User: The target is an OB-fold domain-containing protein from Halopseudomonas xinjiangensis.

Target sequence: MPIRPDAEYQEHLKQGQFKLQRSRASGGYLFYPRVLEPATGNTDLEWTDASGLGTIYSVTIIRPKPPAEPYNVALVELDEGPRMMTRIDGIPVDQIRIGTRVKVLITSNEDQHFVVFEPIDNKVQKTP

Starting nanobody, numbered sequentially: QVQLQESGGGLEQPGGSLRLSCATSGVLDFIFEMGWYRQAPGKQRELVATFILFFRKIYADFVEGRFTISRDNAKNTVYLQMNGLRPEDTAVYYCHAADMYGRDGREAAYWGQGTQVTVSS

Here is the predicted structure of the unmutated complex.
Amino acid sequence: MPIRPDAEYQEHLKQGQFKLQRSRASGGYLFYPRVLEPATGNTDLEWTDASGLGTIYSVTIIRPKPPAEPYNVALVELDEGPRMMTRIDGIPVDQIRIGTRVKVLITSNEDQHFVVFEPIDNKVQKTP
Amino acid sequence: QVQLQESGGGLEQPGGSLRLSCATSGVLDFIFEMGWYRQAPGKQRELVATFILFFRKIYADFVEGRFTISRDNAKNTVYLQMNGLRPEDTAVYYCHAADMYGRDGREAAYWGQGTQVTVSS
């Protein structure tokens, strides 16, 4: 059977596991699932548990023609190094800020699993 | 650095069906939107259906449930199944991809060459 890194990632997510590939040659982490490390050509990659923690690096708000609702597209810089293109949940689109600390949430749509990111503190603090 | 190739257009009768395919290649790491637009003669290009991140689908109102967007990740191919075709669906259909370079897809968009769909009146 051919090796399918994207299918392996999907299967890990279905099991509730957020994993990244790590190069045994460089020690670096990778995302998008790959058969080789682009910088070195190294194929010795292993799936490694990832923290799920990151920081919003950039965000774009896309405003399609009504009745479609605005949505965000963000890059999250994972603590392990890679930047992931993703969606930020739990923050209104006009309040999403670069530099916000976020955590991974594994979710699904139509039986496809993926990750989104939400603020580490996703509750509004009440002040008396 | 993204390449898009459409196929599957043609001539159909009202009520007929066509399936459009868009083969994709290149570096897709930052593509957040991929789908279909169309342009009829004398009209502006308009959204038909698109995937946005994480398998979420957006359809234009005029689709009215007649078209379905789908994808085959193993083949890097996005499909548009078009049922219940009408003469007003006559247009060139373009595959479109948008990336994350700080735009809403206008300046960092990739387009195929288009495939003609003609529905007889």

Model: All structures and binding effects here are predictions, not measurements.

User: With phenylalanine 55 to asparagine and methionine 100 to isoleucine, does the nanobody bind more tightly or more loosely?

Model: More tightly, by prediction, so this design becomes the template. In CDR2, Phe55 lies against the target's Gln112 and Phe114, whereas Asn55 only grazes Gln112. In CDR3, Ile100 keeps methionine's hydrophobic contacts with target Val73, Ala74, Leu75 and Met85. A more rigid, branched side chain may suit that patch, but neither substitution is isolated.

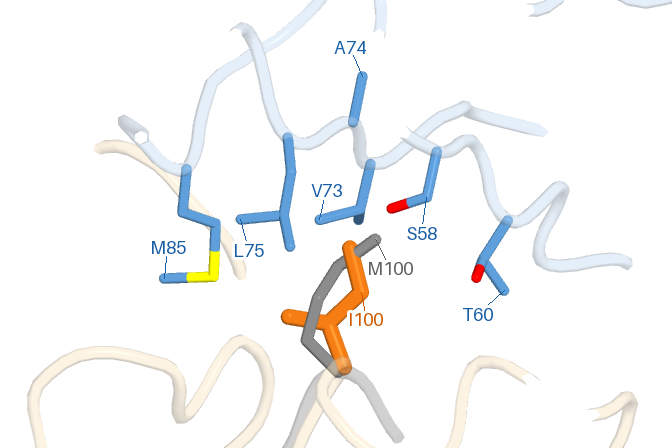
Methionine 100 to isoleucine, old side chain gray and new orange, with target Val73, Leu75 and Met85 in blue. Here and below, any dashes link polar atoms that lie close in one sampled model; the description keeps to bonds found in a majority of the models.

User: Are phenylalanine 30 to tyrosine, phenylalanine 32 to glutamate, isoleucine 52 to leucine and isoleucine 100 to phenylalanine tolerated together?

Model: No, predicted affinity falls sharply, and the template stays. No reliable binding arrangement emerges. The template's Phe32, in CDR1, rests on target Ile62, Val73 and Met85, so burying a charge there is one plausible cause.

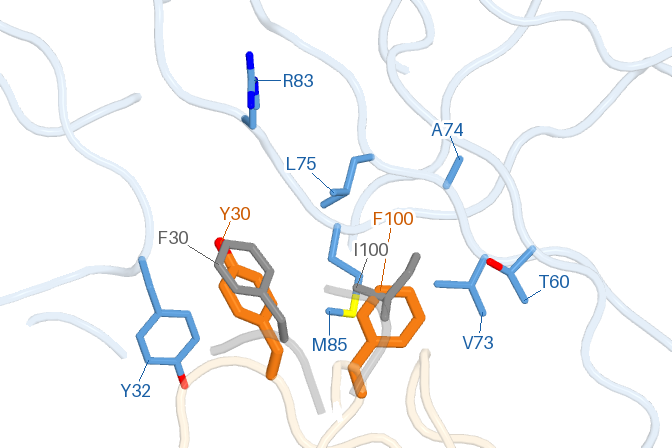
Isoleucine 100 to phenylalanine and phenylalanine 30 to tyrosine, near target Tyr32, Val73, Leu75 and Met85.

User: Is binding diminished by glutamate 33 to tyrosine, phenylalanine 54 to leucine, isoleucine 100 to methionine and arginine 103 to tyrosine?

Model: Yes, greatly in the prediction, which cannot place this design with confidence. The template's Glu33 and Arg103 hardly reach the target, but its Phe54 sits against target Arg87, Phe114 and Val116. Losing that ring could matter, though the substitutions cannot be separated here.

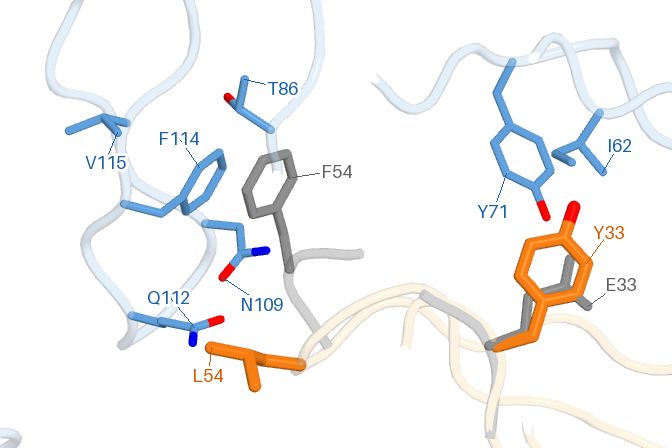
Phenylalanine 54 to leucine and glutamate 33 to tyrosine, overlaid on the template's pose near target Tyr71 and Phe114.

User: Does phenylalanine 30 to methionine give the target a stronger partner?

Model: No, an equivalent one by prediction, so the template keeps Phe30. Both side chains touch target Tyr32 and Leu75, suggesting that this contact needs no aromatic ring.

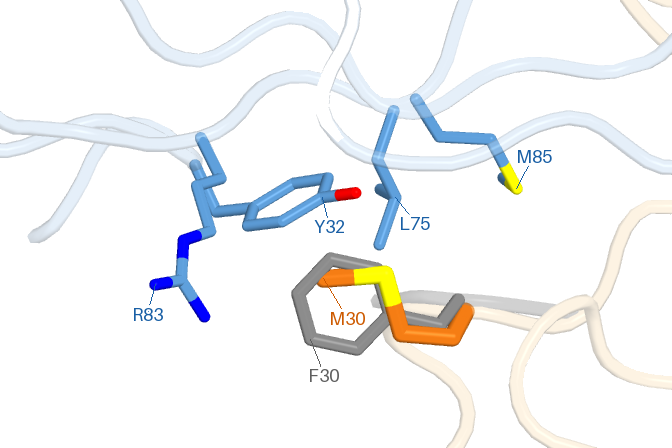
Phenylalanine 30 to methionine, near target Tyr32 and Leu75.

User: Do aspartate 29 to serine and phenylalanine 54 to leucine tighten or loosen binding?

Model: They are predicted to loosen it greatly, leaving no dependable pose, and both are dropped. The template's Asp29 contacts target Tyr32 and forms a salt bridge with target Arg34. Neutral serine cannot make that bridge, and the nanobody loses its Phe54 ring as well.

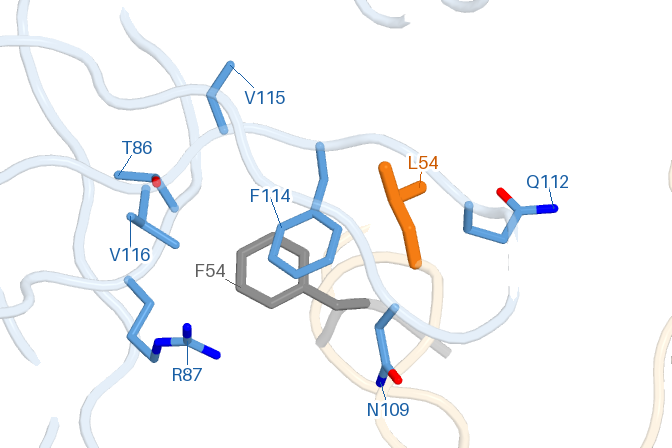
Phenylalanine 54 to leucine, near target Arg87, Phe114 and Val116.

User: Is phenylalanine 54 to leucine tolerated on its own?

Model: No, computed affinity is lost, though less severely, and Phe54 stays. Leu54 still meets target Phe114 but gives up the contacts with Arg87 and Val116 and a backbone hydrogen bond to Asn109. The nanobody's Leu53 picks up Arg87, apparently without compensating. A broad, flat ring seems to span this site better.

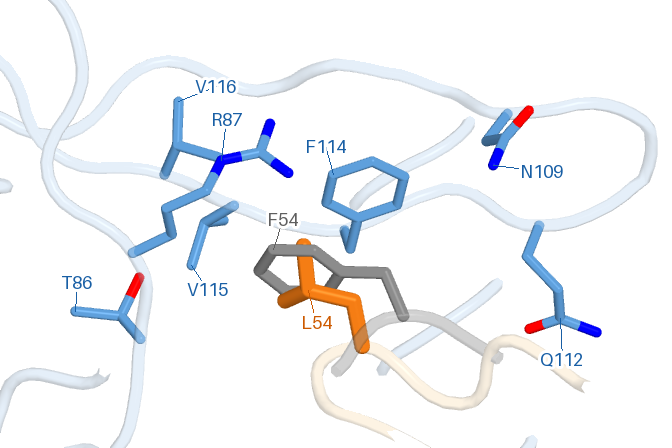
Phenylalanine 54 to leucine, with target Arg87, Asn109, Phe114 and Val116.

User: Do aspartate 29 to methionine, isoleucine 31 to aspartate, phenylalanine 32 to leucine and tyrosine 101 to histidine diminish binding?

Model: Yes, predicted binding drops steeply, with no trustworthy complex, so the template is unchanged. The design removes Asp29's salt bridge, shrinks Phe32 and introduces a charge where Ile31 skims target Met85. Any of these could contribute, while the template's Tyr101 has little contact to lose.

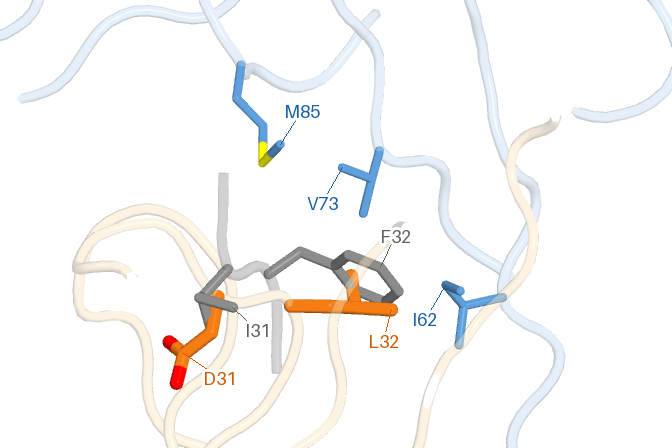
Phenylalanine 32 to leucine and isoleucine 31 to aspartate, near target Ile62, Val73 and Met85.

User: Does aspartate 99 to threonine make a stronger partner?

Model: Yes, a stronger one by prediction, and the new template. Neither side chain holds a steady target contact, so the effect is probably indirect, through CDR3's shape. The nanobody's Gly102 and Gly105 gain backbone hydrogen bonds to target Ser58 and Thr60, respectively, and its Ile100 reaches Thr60. The gain comes despite lost contacts with target Tyr71 and Ala74 and loss of the Arg34 salt bridge.

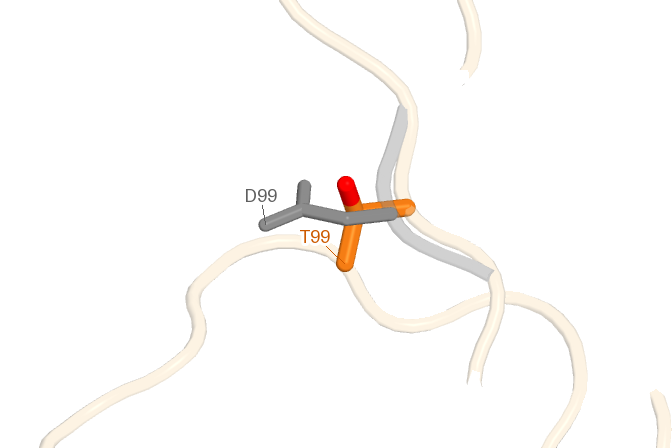
Aspartate 99 to threonine, with no target residue close enough to draw.

User: Is binding tighter or looser with leucine 53 to arginine, phenylalanine 54 to isoleucine, asparagine 55 to arginine and glycine 102 to aspartate?

Model: Far looser, the prediction says, with no credible pose, so none is kept. The template's Leu53 nestles against target Val73, Met85 and Arg87, where arginine would face both nonpolar surface and a like charge. Losing the nanobody's Phe54 may add to the cost.

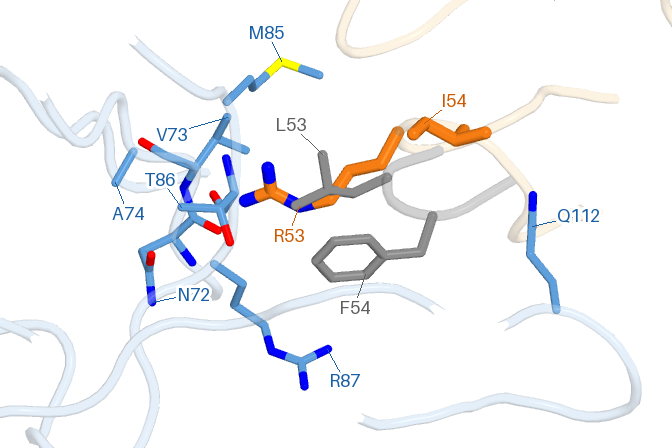
Phenylalanine 54 to isoleucine and leucine 53 to arginine, overlaid on the template's pose near target Val73, Met85 and Arg87.

User: Does the template tolerate phenylalanine 54 to leucine, isoleucine 100 to leucine, glycine 105 to glutamate and glutamate 107 to leucine?

Model: No, modelled affinity falls heavily, the pose is uncertain, and the template stands. Besides repeating the costly Leu54, this design alters Ile100, Gly105 and Glu107, which all contact target Thr60. Leucine, for instance, cannot replace Glu107's side-chain hydrogen bond.

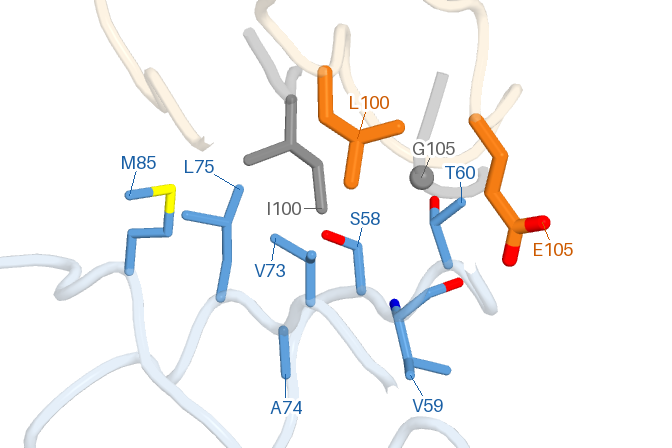
Isoleucine 100 to leucine and glycine 105 to glutamate, near target Thr60, Val73 and Leu75.

User: Is binding diminished with leucine 28 to isoleucine, alanine 98 to glycine and glycine 102 to tyrosine?

Model: No, it is predicted to be enhanced, and all three enter the template. Positions 28 and 98 have no lasting target contact before or after. Gly102 offers just a backbone bond to target Ser58, whereas Tyr102 spreads over target Leu75, Arg83, Met84 and Met85, with a backbone bond to Arg83.

The nanobody also shifts: Ile52 and Ile58 meet target Tyr71, and framework Asp61 meets target Pro67. Its Phe30 leaves target Leu75, and both Phe30 and Phe32 draw away from target Met85. The new ring is a plausible contributor, but is not tested alone.

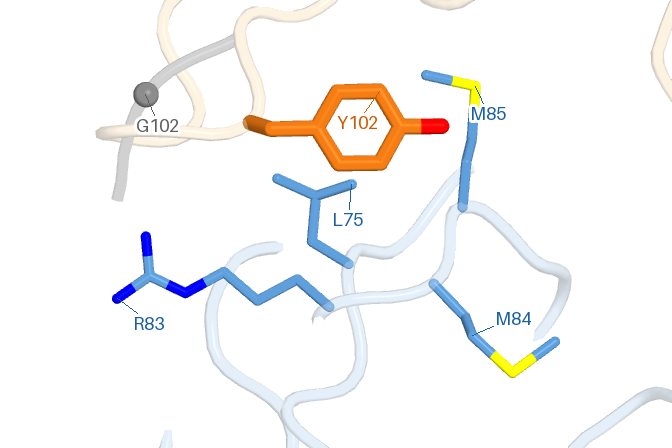
Glycine 102 to tyrosine, with the old binder overlaid on the new pose near target Leu75, Arg83, Met84 and Met85.

User: Do phenylalanine 54 to isoleucine and tyrosine 102 to valine give the target a stronger partner?

Model: No, a much weaker one by prediction, with no convincing placement, so both rings stay. Short, branched side chains probably cannot cover target Phe114 and Val116 as Phe54 does, or target Leu75 and Arg83 as Tyr102 does. Each substitution's share is unknown.

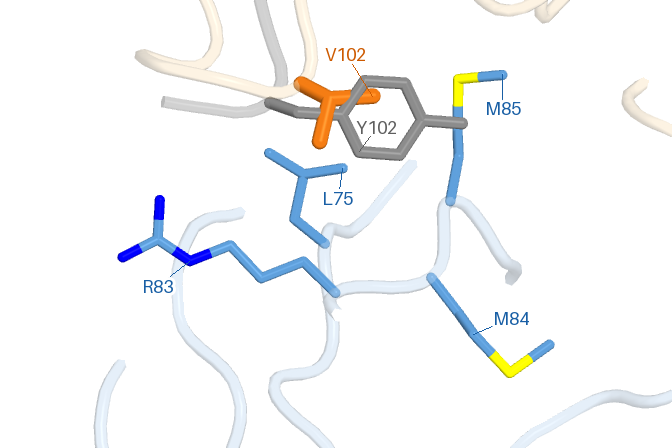
Tyrosine 102 to valine, near target Leu75, Arg83, Met84 and Met85.

User: Is binding tighter or looser with phenylalanine 30 to serine, lysine 57 to arginine, arginine 103 to glutamate and glutamate 107 to valine?

Model: Tighter, as modelled, making this the template. Lys57 has no steady partner, but Arg57 forms a salt bridge with target Glu110, which also gains a hydrogen bond from the nanobody's Asn55. Glu103 preserves arginine's backbone bonds to target Tyr57 and Arg83, and its negative charge may suit Arg83 better. Val107 keeps the contact with target Thr60, and Ser30, like Phe30, only brushes target Met85. Credit cannot go to any single substitution.

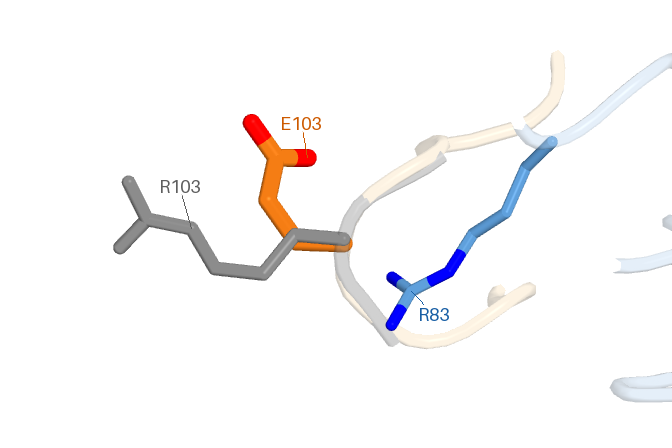
Arginine 103 to glutamate, near target Arg83.

User: Is valine 107 to serine tolerated without loss of affinity?

Model: No, predicted affinity declines, so Val107 stays. Valine sits against target Thr60, which serine scarcely reaches. The nanobody's Leu53 and Ile100 regain target Val73, while Ile100 loses target Met85. Since the longer glutamate also reaches Thr60, serine may simply be too small.

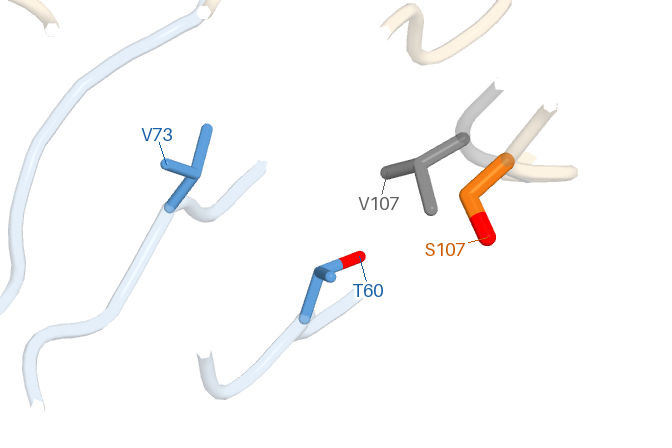
Valine 107 to serine, near target Thr60 and Val73.

User: Do glutamate 103 to aspartate and aspartate 104 to threonine diminish binding?

Model: No, computed binding is about the same, and the template is retained. Asp103 keeps the bonds to target Tyr57 and Arg83, as expected for backbone contacts. Position 104 only skirts the target with either side chain.

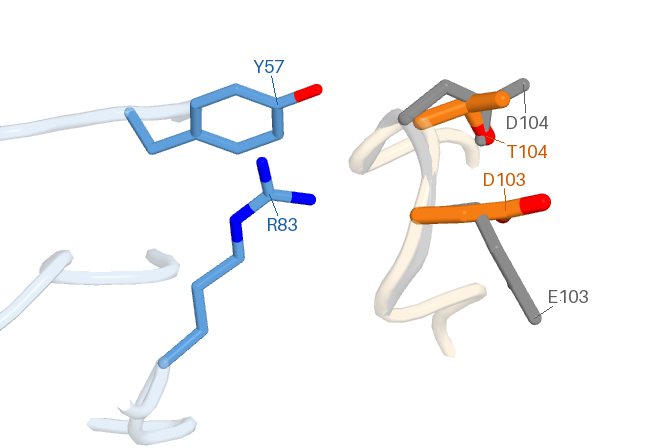
Glutamate 103 to aspartate and aspartate 104 to threonine, near target Tyr57 and Arg83.

User: Which design is best overall, and what does this target want?

Model: The template that introduces Ser30, Arg57, Glu103 and Val107 is best, with a confidently modelled interface and far stronger predicted binding than the start.

Final sequence: QVQLQESGGGLEQPGGSLRLSCATSGVIDSIFEMGWYRQAPGKQRELVATFILFNRRIYADFVEGRFTISRDNAKNTVYLQMNGLRPEDTAVYYCHAGTIYYEDGRVAAYWGQGTQVTVSS

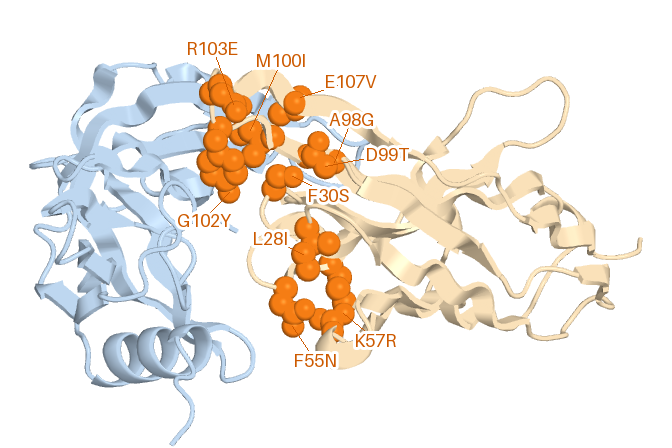
The final complex, target pale blue and binder pale orange, with side chains that differ from the start as orange spheres.

The predictions favor hydrophobic coverage of the target's strands. Single substitutions support phenylalanine at nanobody position 54, against target Phe114 and Val116, and valine over serine at 107, against target Thr60. They also favor threonine over aspartate at 99, probably for loop shape.

Less direct evidence, from combined substitutions and contacts, favors the nanobody's Phe32 on target Ile62 and Val73, its Ile52 and Ile58 on target Tyr71, and its Leu53, Ile100 and Tyr102 around target Met85 and Leu75. Among polar contacts, it favors the nanobody's Arg57 facing target Glu110, and backbone bonds from 102 and 103 to target Arg83. Nanobody positions 30 and 104 appear permissive.

The predictions argue against shrinking the side chains at 54 and 107 and, more tentatively, against losing the rings at 32 and 102 or placing charges in the hydrophobic contacts at 32 and 53.